How does a binder grip a surface with so few large hydrophobic side chains? This site on an Ada DNA repair metal-binding domain-containing protein from Alphaproteobacteria is rich in alanine, glycine and threonine, with a phenylalanine and several arginines among them. Small residues leave backbone exposed, so a partner has to satisfy polar groups while packing against a shallow surface.

The target sequence is: MLPEADELYASLALRDGRFDGLAFVCVATTGIFCKMTCPARTPLRRNAAFRTTAAECRAAGFRACKRCRPV

The starting binder, a nanobody, is: EVQLVESGGGLVQPGGSLRLSCAASGFTFSDYAMSWVRQAPGKGLEWVSYIGLEPDGTNYADSVKGRFTISRDNSKNTLYLQMNSLRAEDTASYYCARFSIPTLSPDVWGQGTLVTVSS

The two are predicted to dock like this:
Amino acid sequence: MLPEADELYASLALRDGRFDGLAFVCVATTGIFCKMTCPARTPLRRNAAFRTTAAECRAAGFRACKRCRPV
Amino acid sequence: EVQLVESGGGLVQPGGSLRLSCAASGFTFSDYAMSWVRQAPGKGLEWVSYIGLEPDGTNYADSVKGRFTISRDNSKNTLYLQMNSLRAEDTASYYCARFSIPTLSPDVWGQGTLVTVSS
């Protein structure tokens, strides 16, 4: 399954692609969920949460990012 | 003490409008995303709307999109839900909720305010 959120955040910050297609980041400031490789500015750690499916992100009230088009 | 207090519910005709308010206290309102969640009589909870830390970071359930508008005024520690073109199926208790990012779910709830849409 997914590793701890701190490892996922490090991967997001580096844009290293390790979890692309395996995890999505939900961003509290904007209400958007993104691919782990989204080119947008990295959110603060406390504003980022991670889930394995777009459906989980949508159920929590987040919408798909129009830049990275995670779905 | 962390509190959310909803107001503005009532009886309204189909096609009418109501504006719900949620007064927040006991925490730094501007640091938290917020949601509206509703529960129709005898039904489960249904997420209605989300607003992020930025005022234009808003999302809506398909059932209310285009009719409801979530907003916040951080200077007044208040969350709002403007409800237009109300329908009978919008009848529910409406809850204001503080959103927890680590859990992607509400961690503080208001008491709810009842909206009844009926002829």
């Amino acid at each position: 399954m997914l590793p701890e959120a701190d490892e996922l955040y490090a991967s997001l910050a580096l844009r290293d692609g390790r979890f692309d297609g395996l995890a999505f980041v939900c961003v509290a400031t904007t209400g958007i969920f993104c691919k782990m490789t989204c080119p947008a500015r990295t959110p603060l750690r406390r504003n980022a949460a991670f889930r394995t499916t777009a459906a989980e992100c949508r159920a929590a009230g987040f919408r798909a990012c129009k830049r990275c088009r995670p779905v | 003490e962390v509190q959310l207090v909803e107001s503005g519910g009532g009886l309204v005709q189909p096609g009418g409008s109501l504006r719900l308010s949620c007064a927040a206290s006991g925490f730094t309102f501007s640091d938290y995303a917020m949601s509206w969640v509703r529960q129709a009589p005898g039904k489960g909870l249904e997420w209605v709307s989300y607003i992020g830390l930025e005022p234009d970071g808003t999302n809506y359930a398909d059932s209310v999109k285009g009719r409801f508008t979530i907003s916040r005024d951080n200077s007044k520690n208040t969350l709002y839900l403007q409800m237009n073109s109300l329908r009978a199926e919008d009848t529910a208790s409406y809850y204001c909720a503080r959103f927890s990012i680590p859990t992607l779910s509400p961690d503080v709830w208001g008491q709810g305010t009842l909206v009844t849409v009926s002829s």

Residues are numbered sequentially along each chain, without an antibody numbering scheme. All structures and binding effects here are computed, and none is measured. Each mutant carries replacements in the binder and is compared with the parent, the best design up to that point.

## Positions 50 and 52

What happens when Y50S/G52V shrinks one CDR2 residue and enlarges another? Predicted binding is greatly reduced, and the mutant has no reliable placement. Y50 had hydrogen-bonded to the backbone of target A28 and rested on G31, G61 and F62, while G52 only grazed target A28 and T29. Serine may be too short or valine too bulky; the pair cannot tell us which.

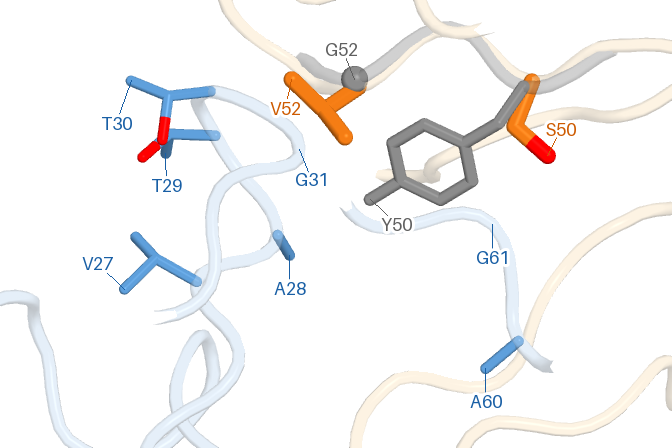
Y50S/G52V laid onto the parent's pose near target A28, T29 and G31, with old side chains gray, new ones orange and target residues blue. In every panel, a dashed line is a polar contact in that particular model; the description keeps to bonds found in a majority of the models.

## Position 53

Does L53I, which moves a branch closer to the CDR2 backbone, make a difference? Predicted binding is essentially unchanged, and the parent stays. Either residue packs against target T29 and forms backbone hydrogen bonds with A28 and T29, although binder Y50 slips off target G61. Bonds between backbones can plausibly survive such a modest swap.

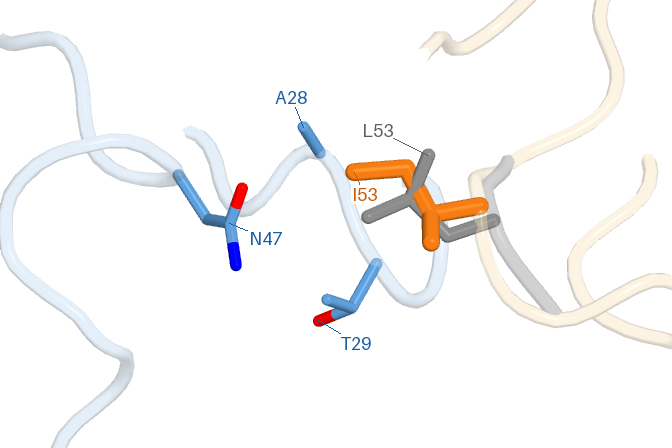
L53I beside target A28, T29 and N47.

## Positions 57 and 59

How does CDR2 take the larger side chains of G57Q/N59F? The modelled interaction gets much weaker, with no dependable pose. G57 lay lightly against target T30 and R63, while N59 hydrogen-bonded to R63 and the backbone of G31 and G61. A phenyl ring cannot make those bonds, though crowding by glutamine could also contribute.

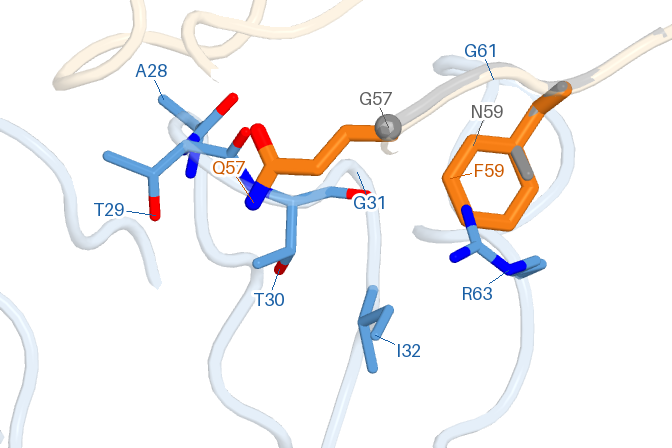
G57Q/N59F laid onto the parent's pose near target T30, G31, G61 and R63.

## Positions 58 and 104

What about T58N/L104Y, with one replacement in CDR2 and one in CDR3? The pair is predicted to impair binding severely, leaving the pose uncertain. T58 had bonded to target R63 through its own backbone, which asparagine could in principle do too. L104 had nestled among target C26, A49, R51, A60 and F62, a largely nonpolar patch that may not suit tyrosine's hydroxyl.

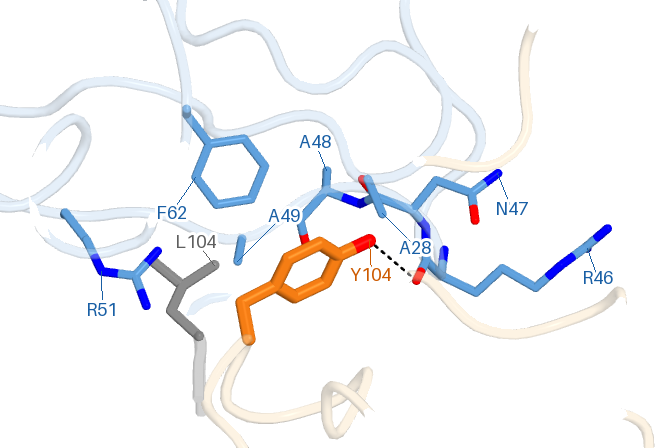
L104Y near target A49, R51 and F62.

## Position 54

E54D shortens a CDR2 acid by one methylene; does so little matter? It is predicted to improve binding, and this mutant becomes the parent. Aspartate keeps the backbone hydrogen bond to target T29 but gives up glutamate's packing there. Binder L53 gains contact with target A28, while binder Y50 and N59 stop packing on target G61. Perhaps a compact acid lets the loop settle more comfortably.

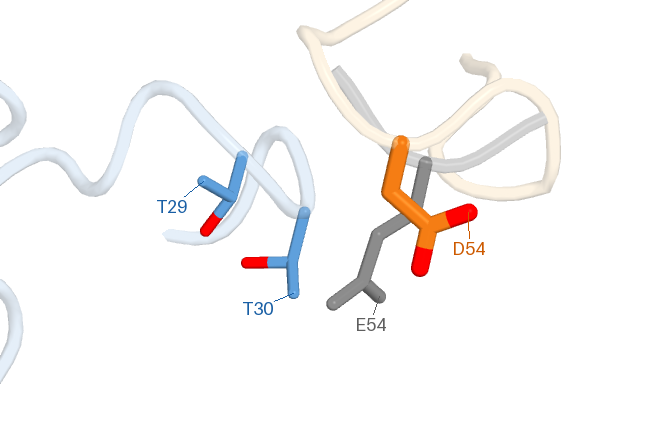
E54D beside target T29 and T30.

## Charge at position 54

And if D54K reverses the charge? Predicted binding is reduced, so aspartate stays. Lysine retains the backbone bond to target T29 and packs against it, but binder L53 loses target A28. That resembles the glutamate arrangement, suggesting that length is a drawback; positive charge may also be unwelcome at an arginine-rich site.

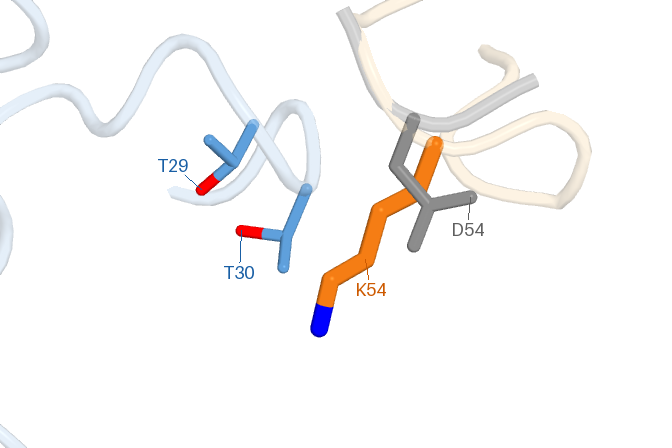
D54K beside target T29 and T30.

## Positions 50 and 53

What comes of Y50Q/L53I, which trades a CDR2 ring for an amide and revisits isoleucine? The modelled interaction gets stronger, and both replacements enter the parent. Y50 had bonded to the backbone of target A28 and covered G31 and F62; Q50 instead bonds to the backbone of target A60. I53 keeps leucine's contacts. Glutamine's flexible reach to exposed backbone is the likelier explanation, given that L53I was neutral earlier, but Y50Q is never tested alone.

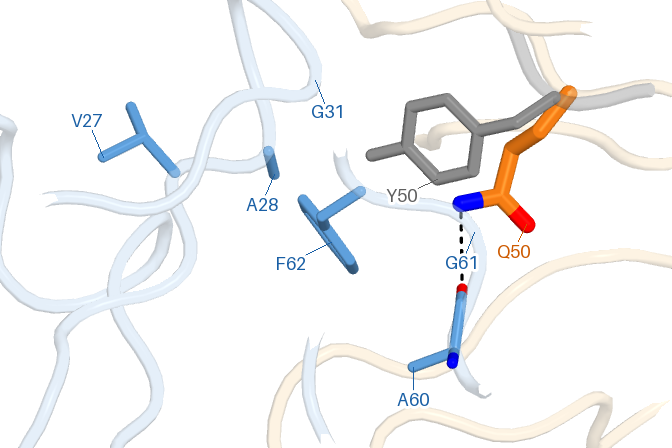
Y50Q near target A28, G31, A60 and F62.

## Positions 59 and 102

How does N59H/P102L fare, altering both CDR2 and CDR3? Predicted binding is sharply reduced, and no convincing complex emerges. N59 had hydrogen-bonded to target G31, G61 and R63, whereas P102 merely brushed target R51. Histidine may not reproduce the amide's geometry, or losing proline may loosen CDR3.

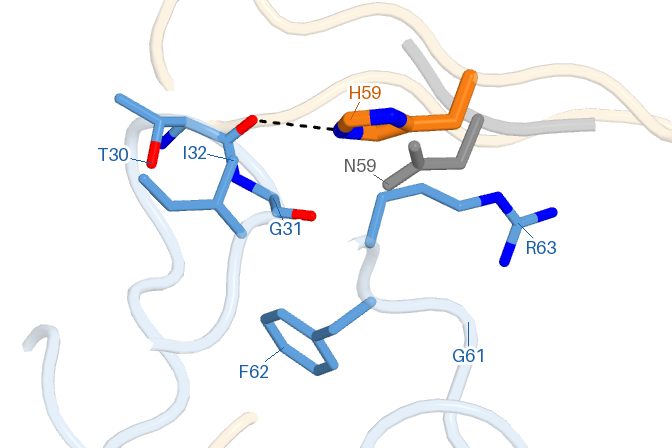
N59H near target G31, G61 and R63.

## Positions 50 and 104

What do the two tyrosines of Q50Y/L104Y do? They are predicted to impair binding heavily, with the binder's position unresolved. The mutant gives up Q50's bond to target A60 and replaces L104 on the patch around target F62. Since earlier designs hold a pose with Y50, suspicion falls more on Y104.

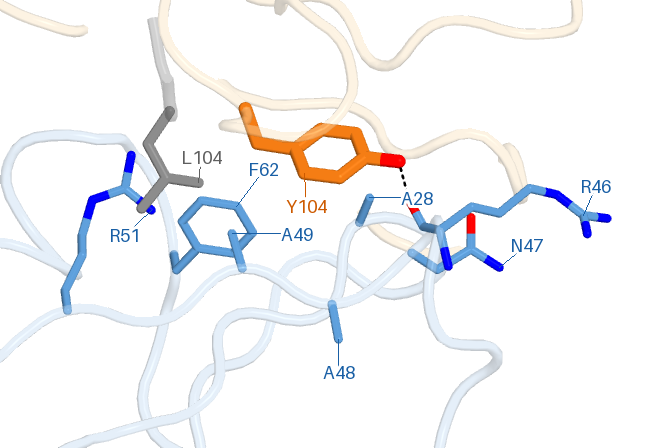
L104Y near target A49, R51 and F62.

## Positions 52 and 104

What follows when G52S/L104F adds a hydroxyl to CDR2 and a ring to CDR3? Predicted binding is improved, and the parent takes both replacements. Where glycine hardly reached the target, S52 hydrogen-bonds to the backbone of target T29 and packs on T30. F104 meets the same target residues as leucine, perhaps covering them more fully. The gain comes even though binder N59 loses its contacts with target G31 and R63.

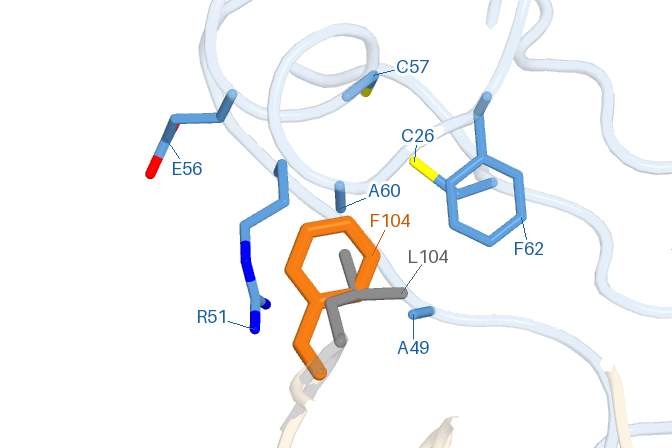
L104F among target C26, A49, R51, A60 and F62.

## Positions 33 and 52

What is the effect of A33S in CDR1 together with S52K in CDR2? The modelled interaction gets far weaker, and no trustworthy pose remains. A33 had only skimmed target A28, while S52 fitted against target T29 and T30. A long, charged lysine probably struggles in that space, although A33S may share the blame.

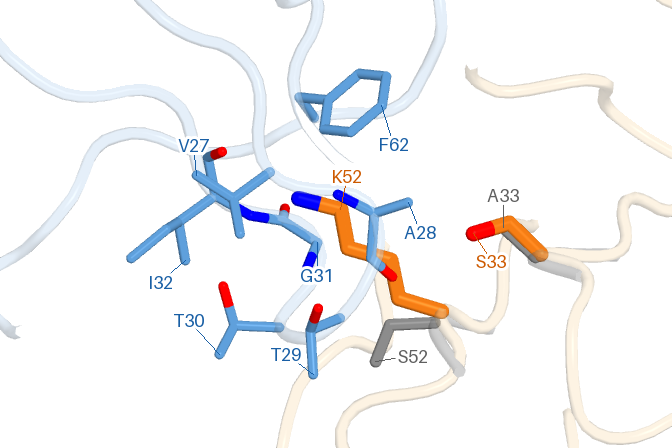
A33S/S52K laid onto the parent's pose near target A28, T29 and T30.

## Leucine at position 104

What does F104L show, restoring leucine while S52 stays? Predicted binding is reduced, so the parent keeps phenylalanine. Leucine touches the same target residues, and binder T103 even regains a backbone bond to target R51. This isolates a benefit of F104 that the contacts alone do not explain; a broad, flat ring may simply fit more closely.

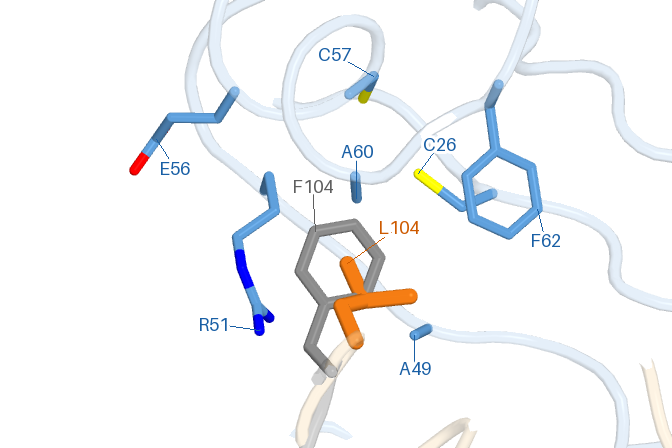
F104L among target C26, A49, R51, A60 and F62.

## Position 101

How does I101D, an acid in CDR3, behave? It is predicted to impair binding drastically, and the pose becomes unreliable. I101 had packed against target A28, N47 and A49. Aspartate would probably have to shed water there, with alanine methyl groups offering its charge nothing in return.

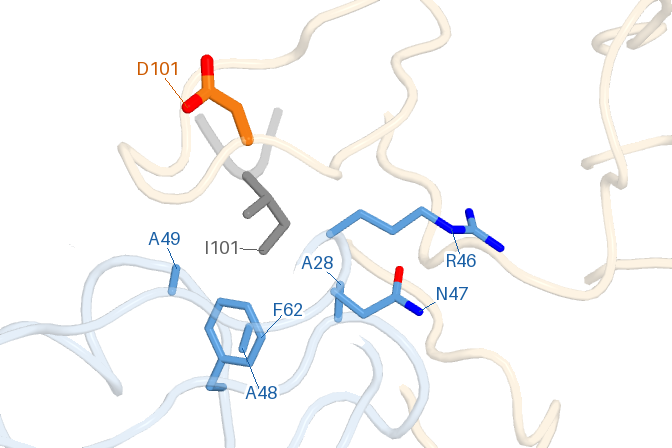
I101D near target A28, N47 and A49.

## Positions 53 and 54

Where does I53L/D54G leave CDR2? Predicted binding is greatly reduced. Both positions keep their backbone bonds, to target A28 and T29 respectively, and binder D56 adds one to target R63, so the contacts do not account for the drop. With leucine and isoleucine comparable earlier, glycine is the likelier cause, through added flexibility or lost charge. Shorter is apparently not always better at 54.

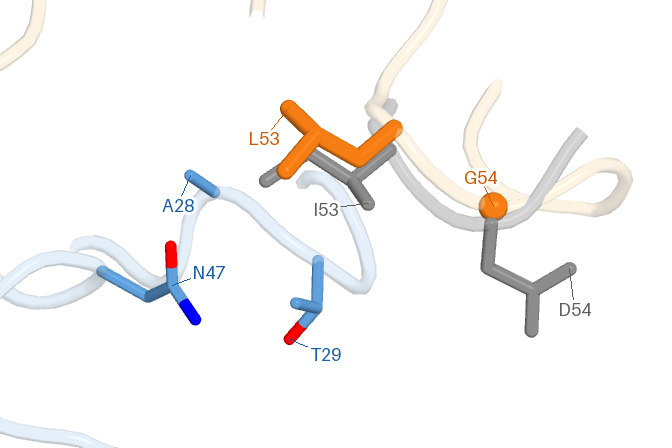
I53L/D54G beside target A28, T29 and N47.

## Positions 101 and 104

What happens with the larger CDR3 side chains of I101W/F104Y? The modelled interaction gets much weaker, without a credible pose. Tryptophan may overfill the space I101 occupied by target A28 and A49, and tyrosine brings a hydroxyl to the patch F104 covered. Every Y104 mutant has fared badly, but always alongside another replacement.

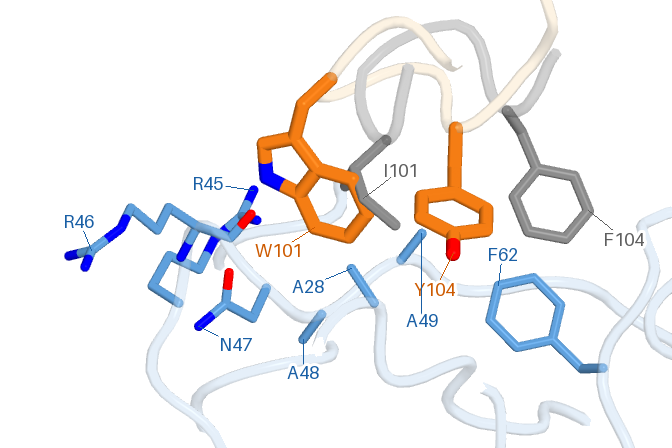
I101W/F104Y near target A28, N47, A49 and F62.

## Isoleucine at position 104

Is F104I, another hydrophobic choice, any different? Predicted binding is reduced by a wide margin. Isoleucine still touches target C26, A49, R51 and A60, and binder T103 bonds to target R51, but this position no longer reaches target F62. Leucine and phenylalanine both do, so shape seems to matter as well as hydrophobicity.

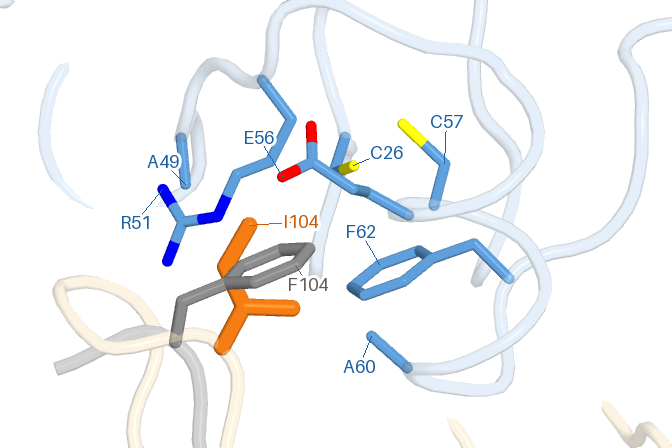
F104I among target C26, A49, R51, A60 and F62.

## Glutamine at position 104

What does the amide of F104Q do? It is predicted to impair binding severely, and the binder finds no settled placement. The ring had rested on target C26, A49, R51, A60 and F62. Glutamine has length, but its polar tip is probably a poor partner for that mostly nonpolar surface.

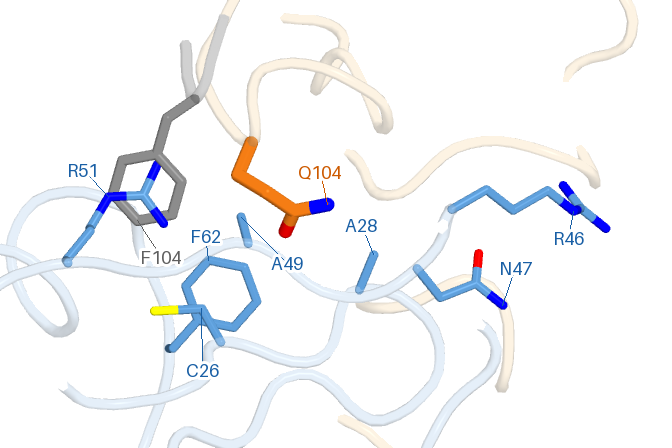
F104Q near target C26, A49, R51 and F62.

## Position 57

What does G57K bring to CDR2? The modelled interaction gets far weaker, and the parent stands. Glycine scarcely met target T30 and R63; lysine packs on T30, but the pose shifts and binder S52 loses its bond to target T29. A long side chain here may displace the loop, so a new contact need not be a gain.

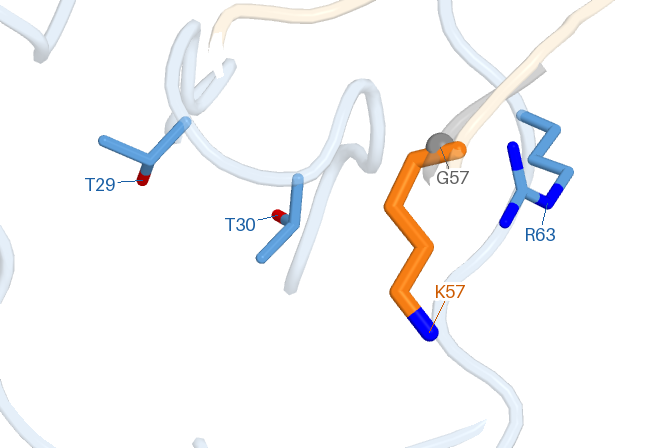
G57K near target T29, T30 and R63.

## What the target asks for

The best design overall carries Y50Q/G52S/L53I/E54D/L104F, and its predicted binding is greatly improved over the start, with a confidently modelled interface.

Its sequence is: EVQLVESGGGLVQPGGSLRLSCAASGFTFSDYAMSWVRQAPGKGLEWVSQISIDPDGTNYADSVKGRFTISRDNSKNTLYLQMNSLRAEDTASYYCARFSIPTFSPDVWGQGTLVTVSS

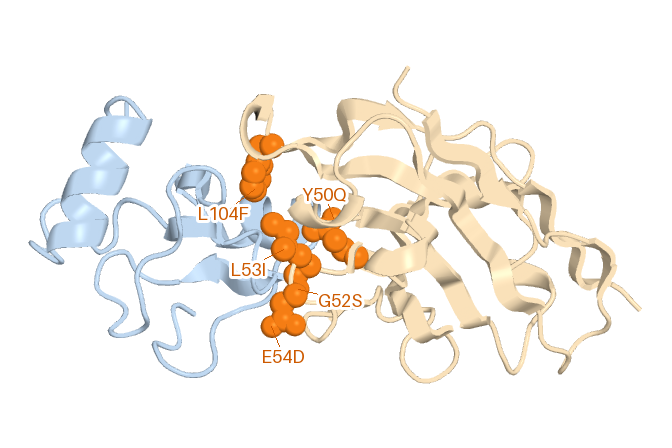
The whole final complex, with the target pale blue, the binder pale orange and side chains that differ from the start as orange spheres.

The predictions favor a CDR2 that hydrogen-bonds to exposed target backbone: binder Q50 to A60, S52 to T29 and N59 to G61. Binder positions 53 and 54 add backbone bonds to target A28 and T29, with isoleucine or leucine at 53 and aspartate preferred at 54. Framework W47 rests on target G61.

In CDR3 they favor well-shaped hydrophobic side chains: binder F99 on target A60 and F62, I101 on A28, N47 and A49, and F104 across the patch from C26 to F62. They argue against aspartate at binder position 101, isoleucine or glutamine at 104, and lysine at 54 or 57. More tentatively, because the evidence comes from paired replacements, they discourage bulk at 52, rings at 59, glycine at 54, tryptophan at 101 and tyrosine at 104.